The target is an LPS-assembly lipoprotein from Hyphomicrobiales.

Target sequence: MALAVALAAAAMAGGCLQPLYAENTRSITGGSIKDTLKEVEIPEIKGLIGHYLRNELVFELDGGAEADRARRLKFNANISESIEVVTVDYANGRADSAILIATATWTLTETGSGTIVSKGTNVVRAPYERSSQRFATVRAARDAQIRAAKNLATLIRGQMAADLVAG

Starting nanobody, numbered sequentially rather than by an antibody scheme: DVQLVESGGGVVQPGGSLRLSCVASGYSISRAVMGWYRQAPGKEREKVAHIDHRGDTEYADSAKGRFTISRDESKNTVYLQMNSLRPEDTAAYYCRALRYRTLPVYWGQGTLVTVSS

This is the structural model for those sequences.
Amino acid sequence: MALAVALAAAAMAGGCLQPLYAENTRSITGGSIKDTLKEVEIPEIKGLIGHYLRNELVFELDGGAEADRARRLKFNANISESIEVVTVDYANGRADSAILIATATWTLTETGSGTIVSKGTNVVRAPYERSSQRFATVRAARDAQIRAAKNLATLIRGQMAADLVAG
Amino acid sequence: DVQLVESGGGVVQPGGSLRLSCVASGYSISRAVMGWYRQAPGKEREKVAHIDHRGDTEYADSAKGRFTISRDESKNTVYLQMNSLRPEDTAAYYCRALRYRTLPVYWGQGTLVTVSS
């Protein structure tokens, strides 16, 4: 008799249990914001960094697949890039250090009305080594562009999420 | 429920001024993109001005320099100060709220502005 009562009390107490480690019951990126971010259309973005950025954003916002449906939001971005040479050694033909600097100016707008719901300007820097071997330099520059695009995507998604949480 | 109630419309002579008010209830205007739209007879509804959660404003070209959107969070109210009014500003003026998170849209019922001699 006492054991049955204790089990019933434990069951009622256990009904309020929130596994703190396994499932975060409060998340800024909760389901409604995740669903809103799936409503973002991401058109082609000019340039090689723009191409990588678009692919990263599609993956981060929509899980890697585009649905054939009307989208409530439209992303637009303009990417500029420059290279800053940090180290040069002409006498020995040795490699330079370089920094790729990528700047994204972007908006997220409500389709139809044109209302800006999020916007920003983000700058990332991606260092790479330049080598007397031409193919190694091309690969290093490409890797820097990909790293820059991934970093931009992270910053942009974070700002979008922050603005959407404001409500 | 979110409700938006506009007021302050009326008849005014060219060159005059009006201040429109939009009182929101059911949520804070600081958590939305608030806007004013207008619709003249026989025309499509068009944007006039927006103010976002950061206080950043945006104006249609027809409104720049003459109209000012502002807000008073303590009264949960958005304003449109309209100066140097012209007959082409004659329209029904509507308040719009775009809430963040899932982006639902709410409209007021409108207030009429008539600019005539």

All structures and binding outcomes here come from computer prediction, not measurement.

## Design 1: position 31

Q: The binder's Arg31, in CDR1, rests against the target's Gly167. What does tyrosine in place of Arg31 do?

A: It brings a large predicted loss against the starting design, the first reference. No reliable pose emerges. A rigid ring may fit poorly at the end of the target chain.

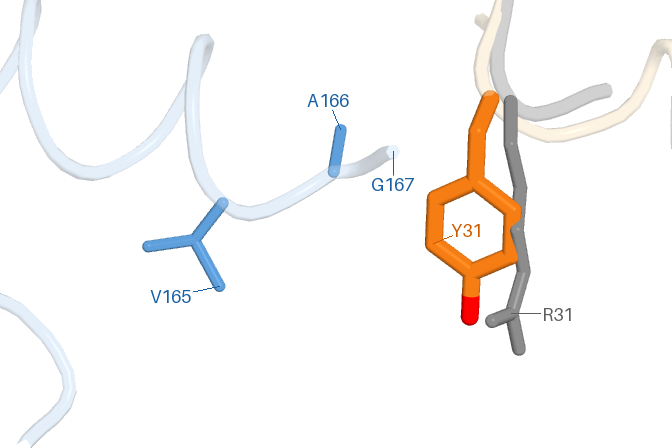
Tyrosine in place of Arg31 near target Ala166 and Gly167, overlaid on the reference pose, with the old side chain gray, the new orange and the target blue. Each close-up shows one of several predicted models, with close polar atoms joined by dashes; the text follows the consensus of the predictions, so the two can differ.

## Design 2: position 54

Q: Arg54 in CDR2 forms a salt bridge with the target's Asp163. How does asparagine in place of Arg54 fare?

A: Predicted binding is sharply reduced, and the binder's placement becomes uncertain. Asparagine cannot form a salt bridge, but that alone need not explain the result.

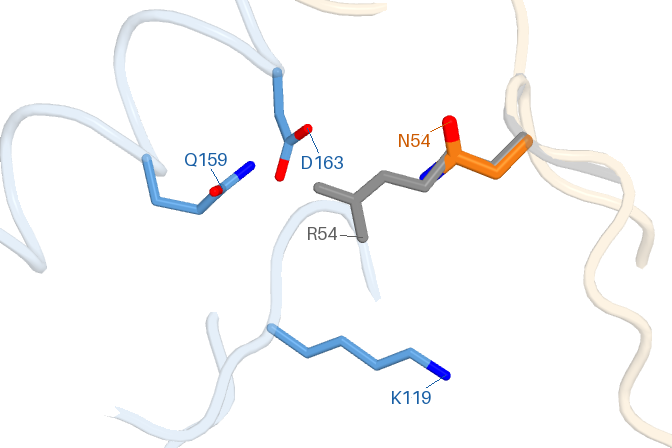
Asparagine in place of Arg54 near target Lys119 and Asp163, overlaid on the reference pose.

## Design 3: position 50

Q: His50 in CDR2 lies against the target's Thr115. What follows from leucine in place of His50?

A: The design comes out far behind in the prediction, without a dependable pose. Leucine offers the threonine hydroxyl no hydrogen-bond partner, which may be the trouble.

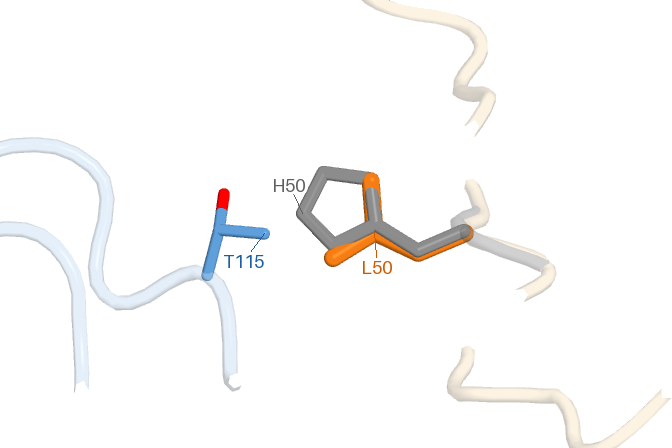
Leucine in place of His50 beside target Thr115, overlaid on the reference pose.

## Design 4: position 101

Q: Arg101 in CDR3 touches the target's Ile33 and Gly167 and makes backbone hydrogen bonds to its Thr36 and Leu164. What about glutamate in place of Arg101?

A: This is predicted to impair binding severely, leaving no trustworthy pose. The shorter, negative side chain may pack less well and unsettle the loop.

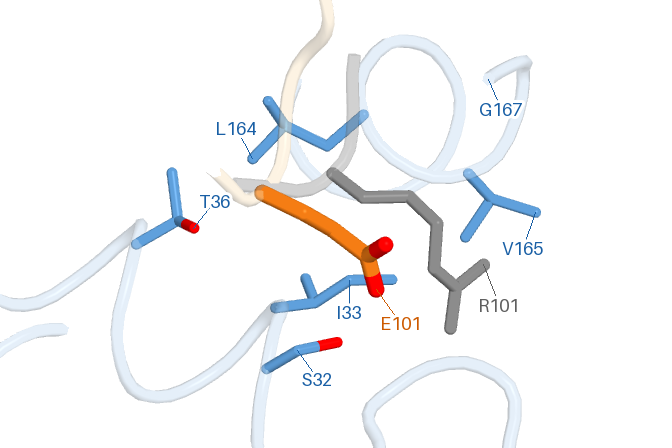
Glutamate in place of Arg101 near target Ile33, Thr36 and Leu164, overlaid on the reference pose.

## Design 5: position 96

Q: Arg96 in CDR3 pairs with the target's Glu110 in a salt bridge. What happens with glutamine in place of Arg96?

A: The predicted loss is large, and no convincing complex forms. Glutamine probably lacks the charge and reach this pairing needs.

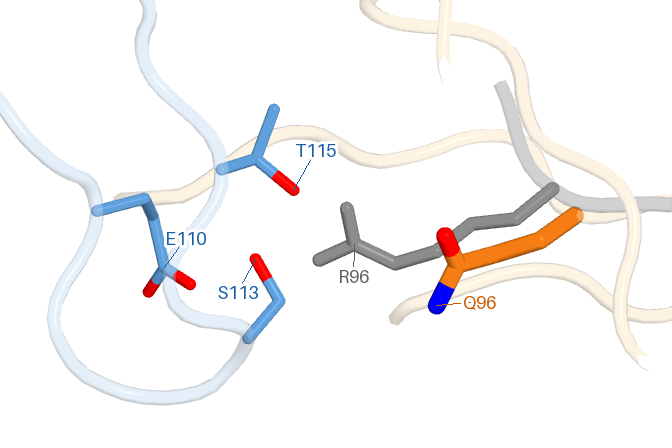
Glutamine in place of Arg96, with target Glu110, Ser113 and Thr115.

## Design 6: position 31

Q: How does glutamate in place of Arg31, which touches the target's Gly167, compare?

A: It falls far behind in the prediction, with the pose unresolved. Gly167 ends the modelled chain, so its terminal carboxylate might repel an acid.

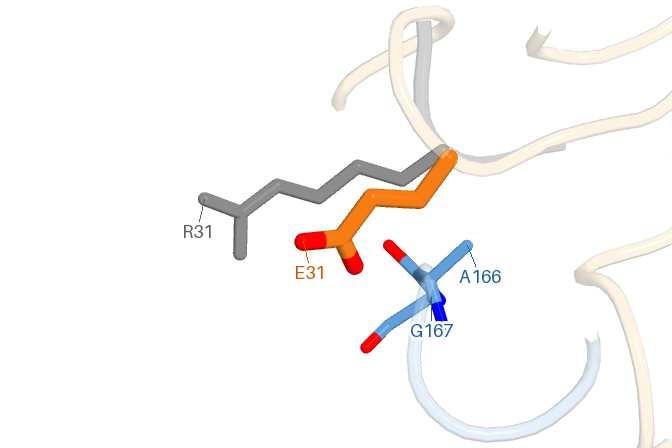
Glutamate in place of Arg31 near target Ala166 and Gly167, overlaid on the reference pose.

## Design 7: position 103

Q: Leu103 in CDR3 sits against the target's Thr36 and Leu73, and its backbone hydrogen-bonds to the target's Arg72. What does lysine in place of Leu103 do?

A: Predicted binding is greatly reduced, with no reliable placement. Burying a charge against this largely nonpolar patch is likely costly.

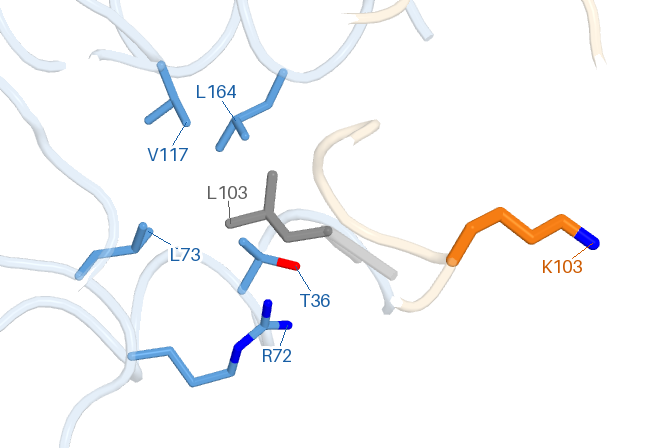
Lysine in place of Leu103 near target Thr36, Arg72 and Leu73, overlaid on the reference pose.

## Design 8: position 103

Q: And glutamine in place of Leu103, at the same target patch?

A: The result is a large predicted loss and an uncertain pose. Glutamine is neutral, suggesting that polarity, even without charge, suits this spot poorly.

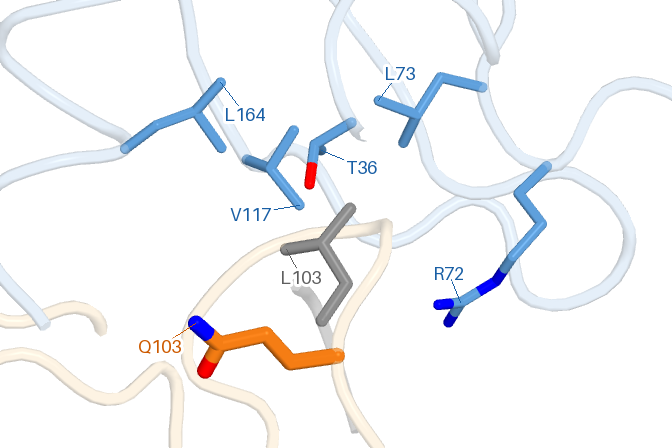
Glutamine in place of Leu103 near target Thr36, Arg72 and Leu73, overlaid on the reference pose.

## Design 9: position 50

Q: What comes of asparagine in place of His50, the residue against the target's Thr115?

A: Predicted binding is improved, and this design becomes the reference. Asn50 hydrogen-bonds to Thr115, as leucine's side chain could not, so a small polar group seems to fit.

Elsewhere, the binder's Lys47 and Glu58 gain hydrogen bonds to the target backbone at Ser113 and Ile116, respectively. Its Asp56 now packs against the target's Lys119, while its Leu98 leaves Thr115.

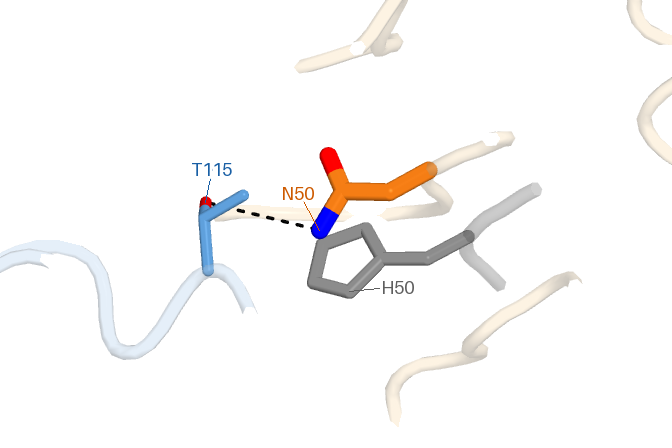
Asparagine in place of His50 beside target Thr115.

## Design 10: position 33

Q: Val33 in CDR1 also touches the target's Thr115. How does histidine in place of Val33 fare?

A: It is predicted to impair binding greatly, and no pose is dependable. A larger, polar ring probably disrupts a snug nonpolar contact.

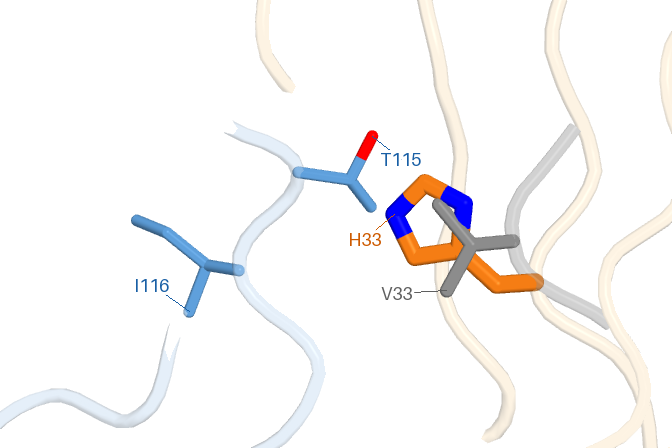
Histidine in place of Val33, with target Thr115 and Ile116.

## Design 11: position 100

Q: Tyr100 in CDR3 lies across the target's Val117, Leu164 and Gly167. What about histidine in place of Tyr100?

A: The design comes out far behind in the prediction, lacking a credible pose. The smaller, more polar ring likely covers this hydrophobic surface poorly.

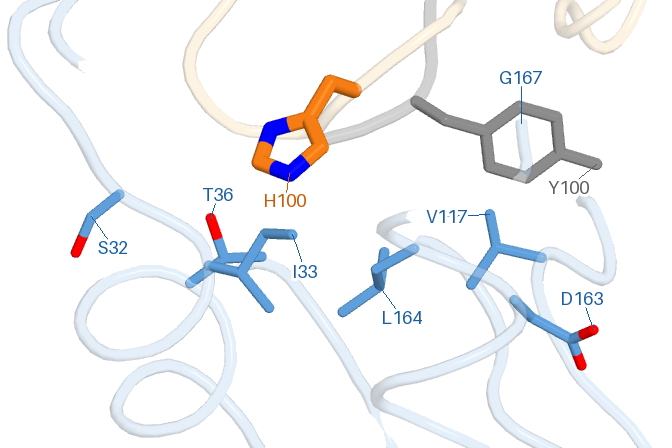
Histidine in place of Tyr100 near target Val117, Leu164 and Gly167, overlaid on the reference pose.

## Design 12: position 103

Q: Leu103 still contacts the target's Thr36, Arg72 and Leu73. What does glutamate in place of Leu103 bring?

A: A large predicted loss, with no settled pose, despite the nearby positive Arg72. Positive, neutral and negative polar replacements all lose, pointing to a need for hydrophobic packing.

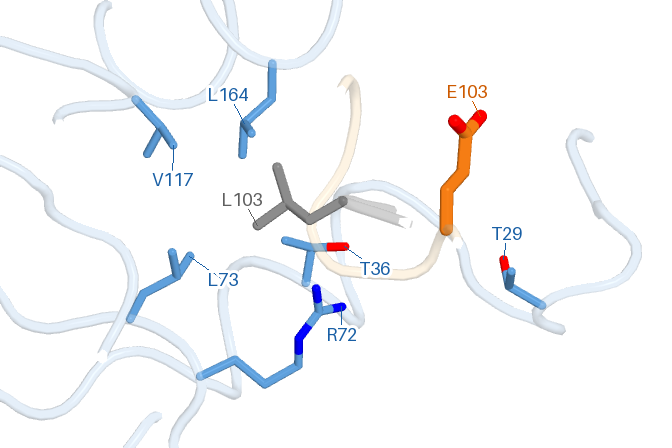
Glutamate in place of Leu103 near target Thr36, Arg72 and Leu73, overlaid on the reference pose.

## Design 13: position 58

Q: Glu58 in CDR2 touches the target's Ile116 and hydrogen-bonds to its backbone. What happens with glutamine in place of Glu58?

A: This is predicted to improve binding and is carried forward with Asn50. Gln58 keeps both contacts, touches the target's Thr115 and adds a hydrogen bond to the backbone of its Gly114. The binder's Lys47 also bonds to Thr115. An amide can donate as well as accept hydrogen bonds, which probably suits exposed backbone.

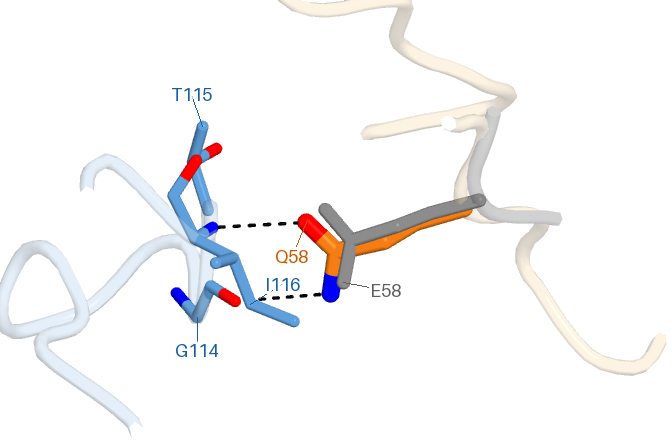
Glutamine in place of Glu58, with target Gly114, Thr115 and Ile116.

## Design 14: position 104

Q: Pro104 in CDR3 only grazes the target's Arg72. What does alanine in place of Pro104 do?

A: It gives a predicted gain and joins the reference. Ala104 makes no lasting target contact, but the pose shifts. The binder's Leu103 gains packing against the target's Glu39 and Arg72, while its Thr102 loses a backbone hydrogen bond to Arg72. Removing proline's constraint may let the loop settle better.

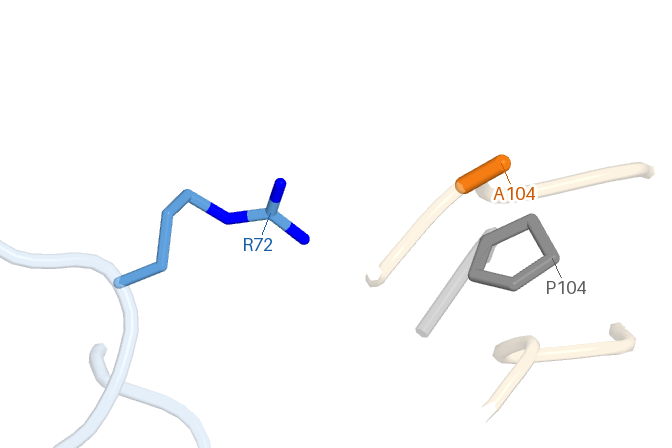
Alanine in place of Pro104, with target Arg72.

## Design 15: position 33

Q: How does threonine in place of Val33 fare against the target's Thr115?

A: Predicted binding is reduced, so valine stays. Thr33 keeps the contact and the binder's Asn50 packs there too, but the pose moves. The binder's Arg31 and Tyr100 lose the target's Ala166, and Tyr100 also loses Gly167. Threonine resembles valine in shape, so polarity is the likely cost.

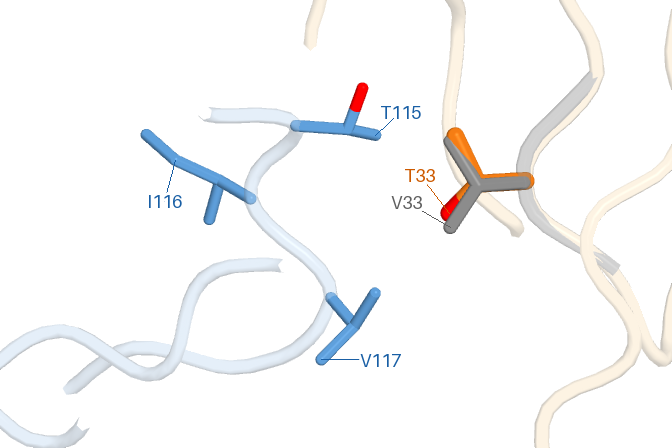
Threonine in place of Val33 near target Thr115 and Ile116, with the old binder overlaid on the new pose.

## Design 16: position 31

Q: Arg31 now touches the target's Ala166 and Gly167. What about serine in place of Arg31?

A: Predicted binding is essentially unchanged, and the reference stands. In a shifted pose, Ser31 touches only Gly167, which the binder's Tyr100 and Arg101 no longer contact. Arginine seems dispensable here. Tyrosine and glutamate, tried on the starting design, may have introduced problems of their own.

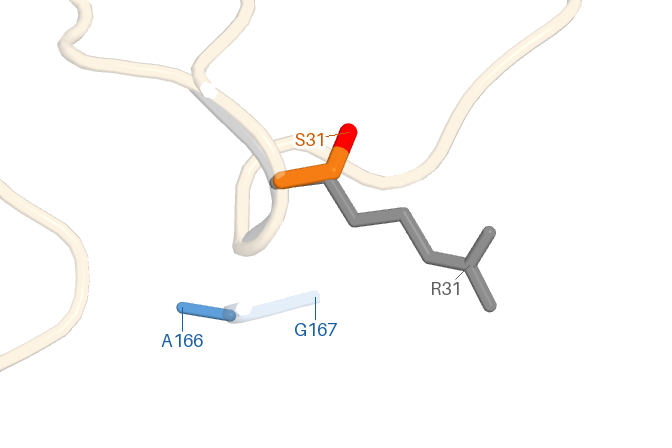
Serine in place of Arg31 near target Ala166 and Gly167, with the old binder overlaid on the new pose.

## Design 17: position 54

Q: What follows from serine in place of Arg54, the salt-bridge partner of the target's Asp163?

A: The prediction is about level, and Arg54 is retained. Ser54 has no steady target contact. The pose shifts, and the binder's His53 and Tyr100 stop packing against the target's Asp163 and Ala166, respectively. The salt bridge thus appears optional in this reference. The contacts do not explain why asparagine fared so differently in the starting design.

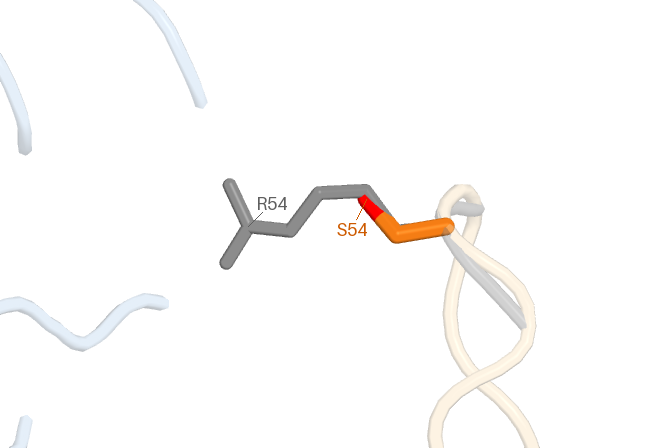
Serine in place of Arg54, with the old binder overlaid on the new pose and no target residue close enough to draw.

## What the predictions favor

Design 14, carrying Asn50, Gln58 and Ala104, is the best overall. It comes out far ahead of the start in the prediction, with a confidently modelled interface.

Final sequence: DVQLVESGGGVVQPGGSLRLSCVASGYSISRAVMGWYRQAPGKEREKVANIDHRGDTQYADSAKGRFTISRDESKNTVYLQMNSLRPEDTAAYYCRALRYRTLAVYWGQGTLVTVSS

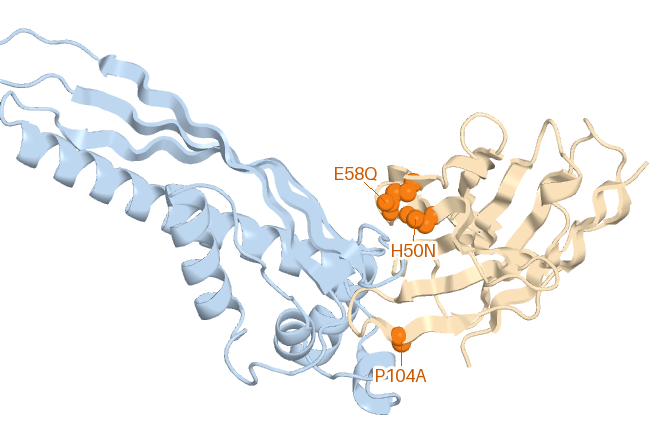
The final complex, with the target pale blue, the binder pale orange and the replaced side chains as orange spheres.

In CDR3, the predictions favor a large aromatic at 100 over the target's Val117 and Leu164, and a hydrophobic residue at 103 against its Thr36 and Leu73. They favor arginine at 96 for the target's Glu110, arginine at 101 by its Ile33, and alanine over proline at 104.

Along the target's Gly114 to Ile116, they favor a small nonpolar residue at binder position 33 and neutral amides at 50 and 58, although Asn50's hydrogen bond does not persist in the final model. The binder's Lys47, His53 and Asp56 also make polar contacts but are untested.

Positions 31 and 54 tolerate serine in the final design. The replacements to avoid, on these predictions, are polar residues at 33 or 103, histidine at 100, glutamine at 96, glutamate at 101, leucine at 50, tyrosine or glutamate at 31, and asparagine at 54.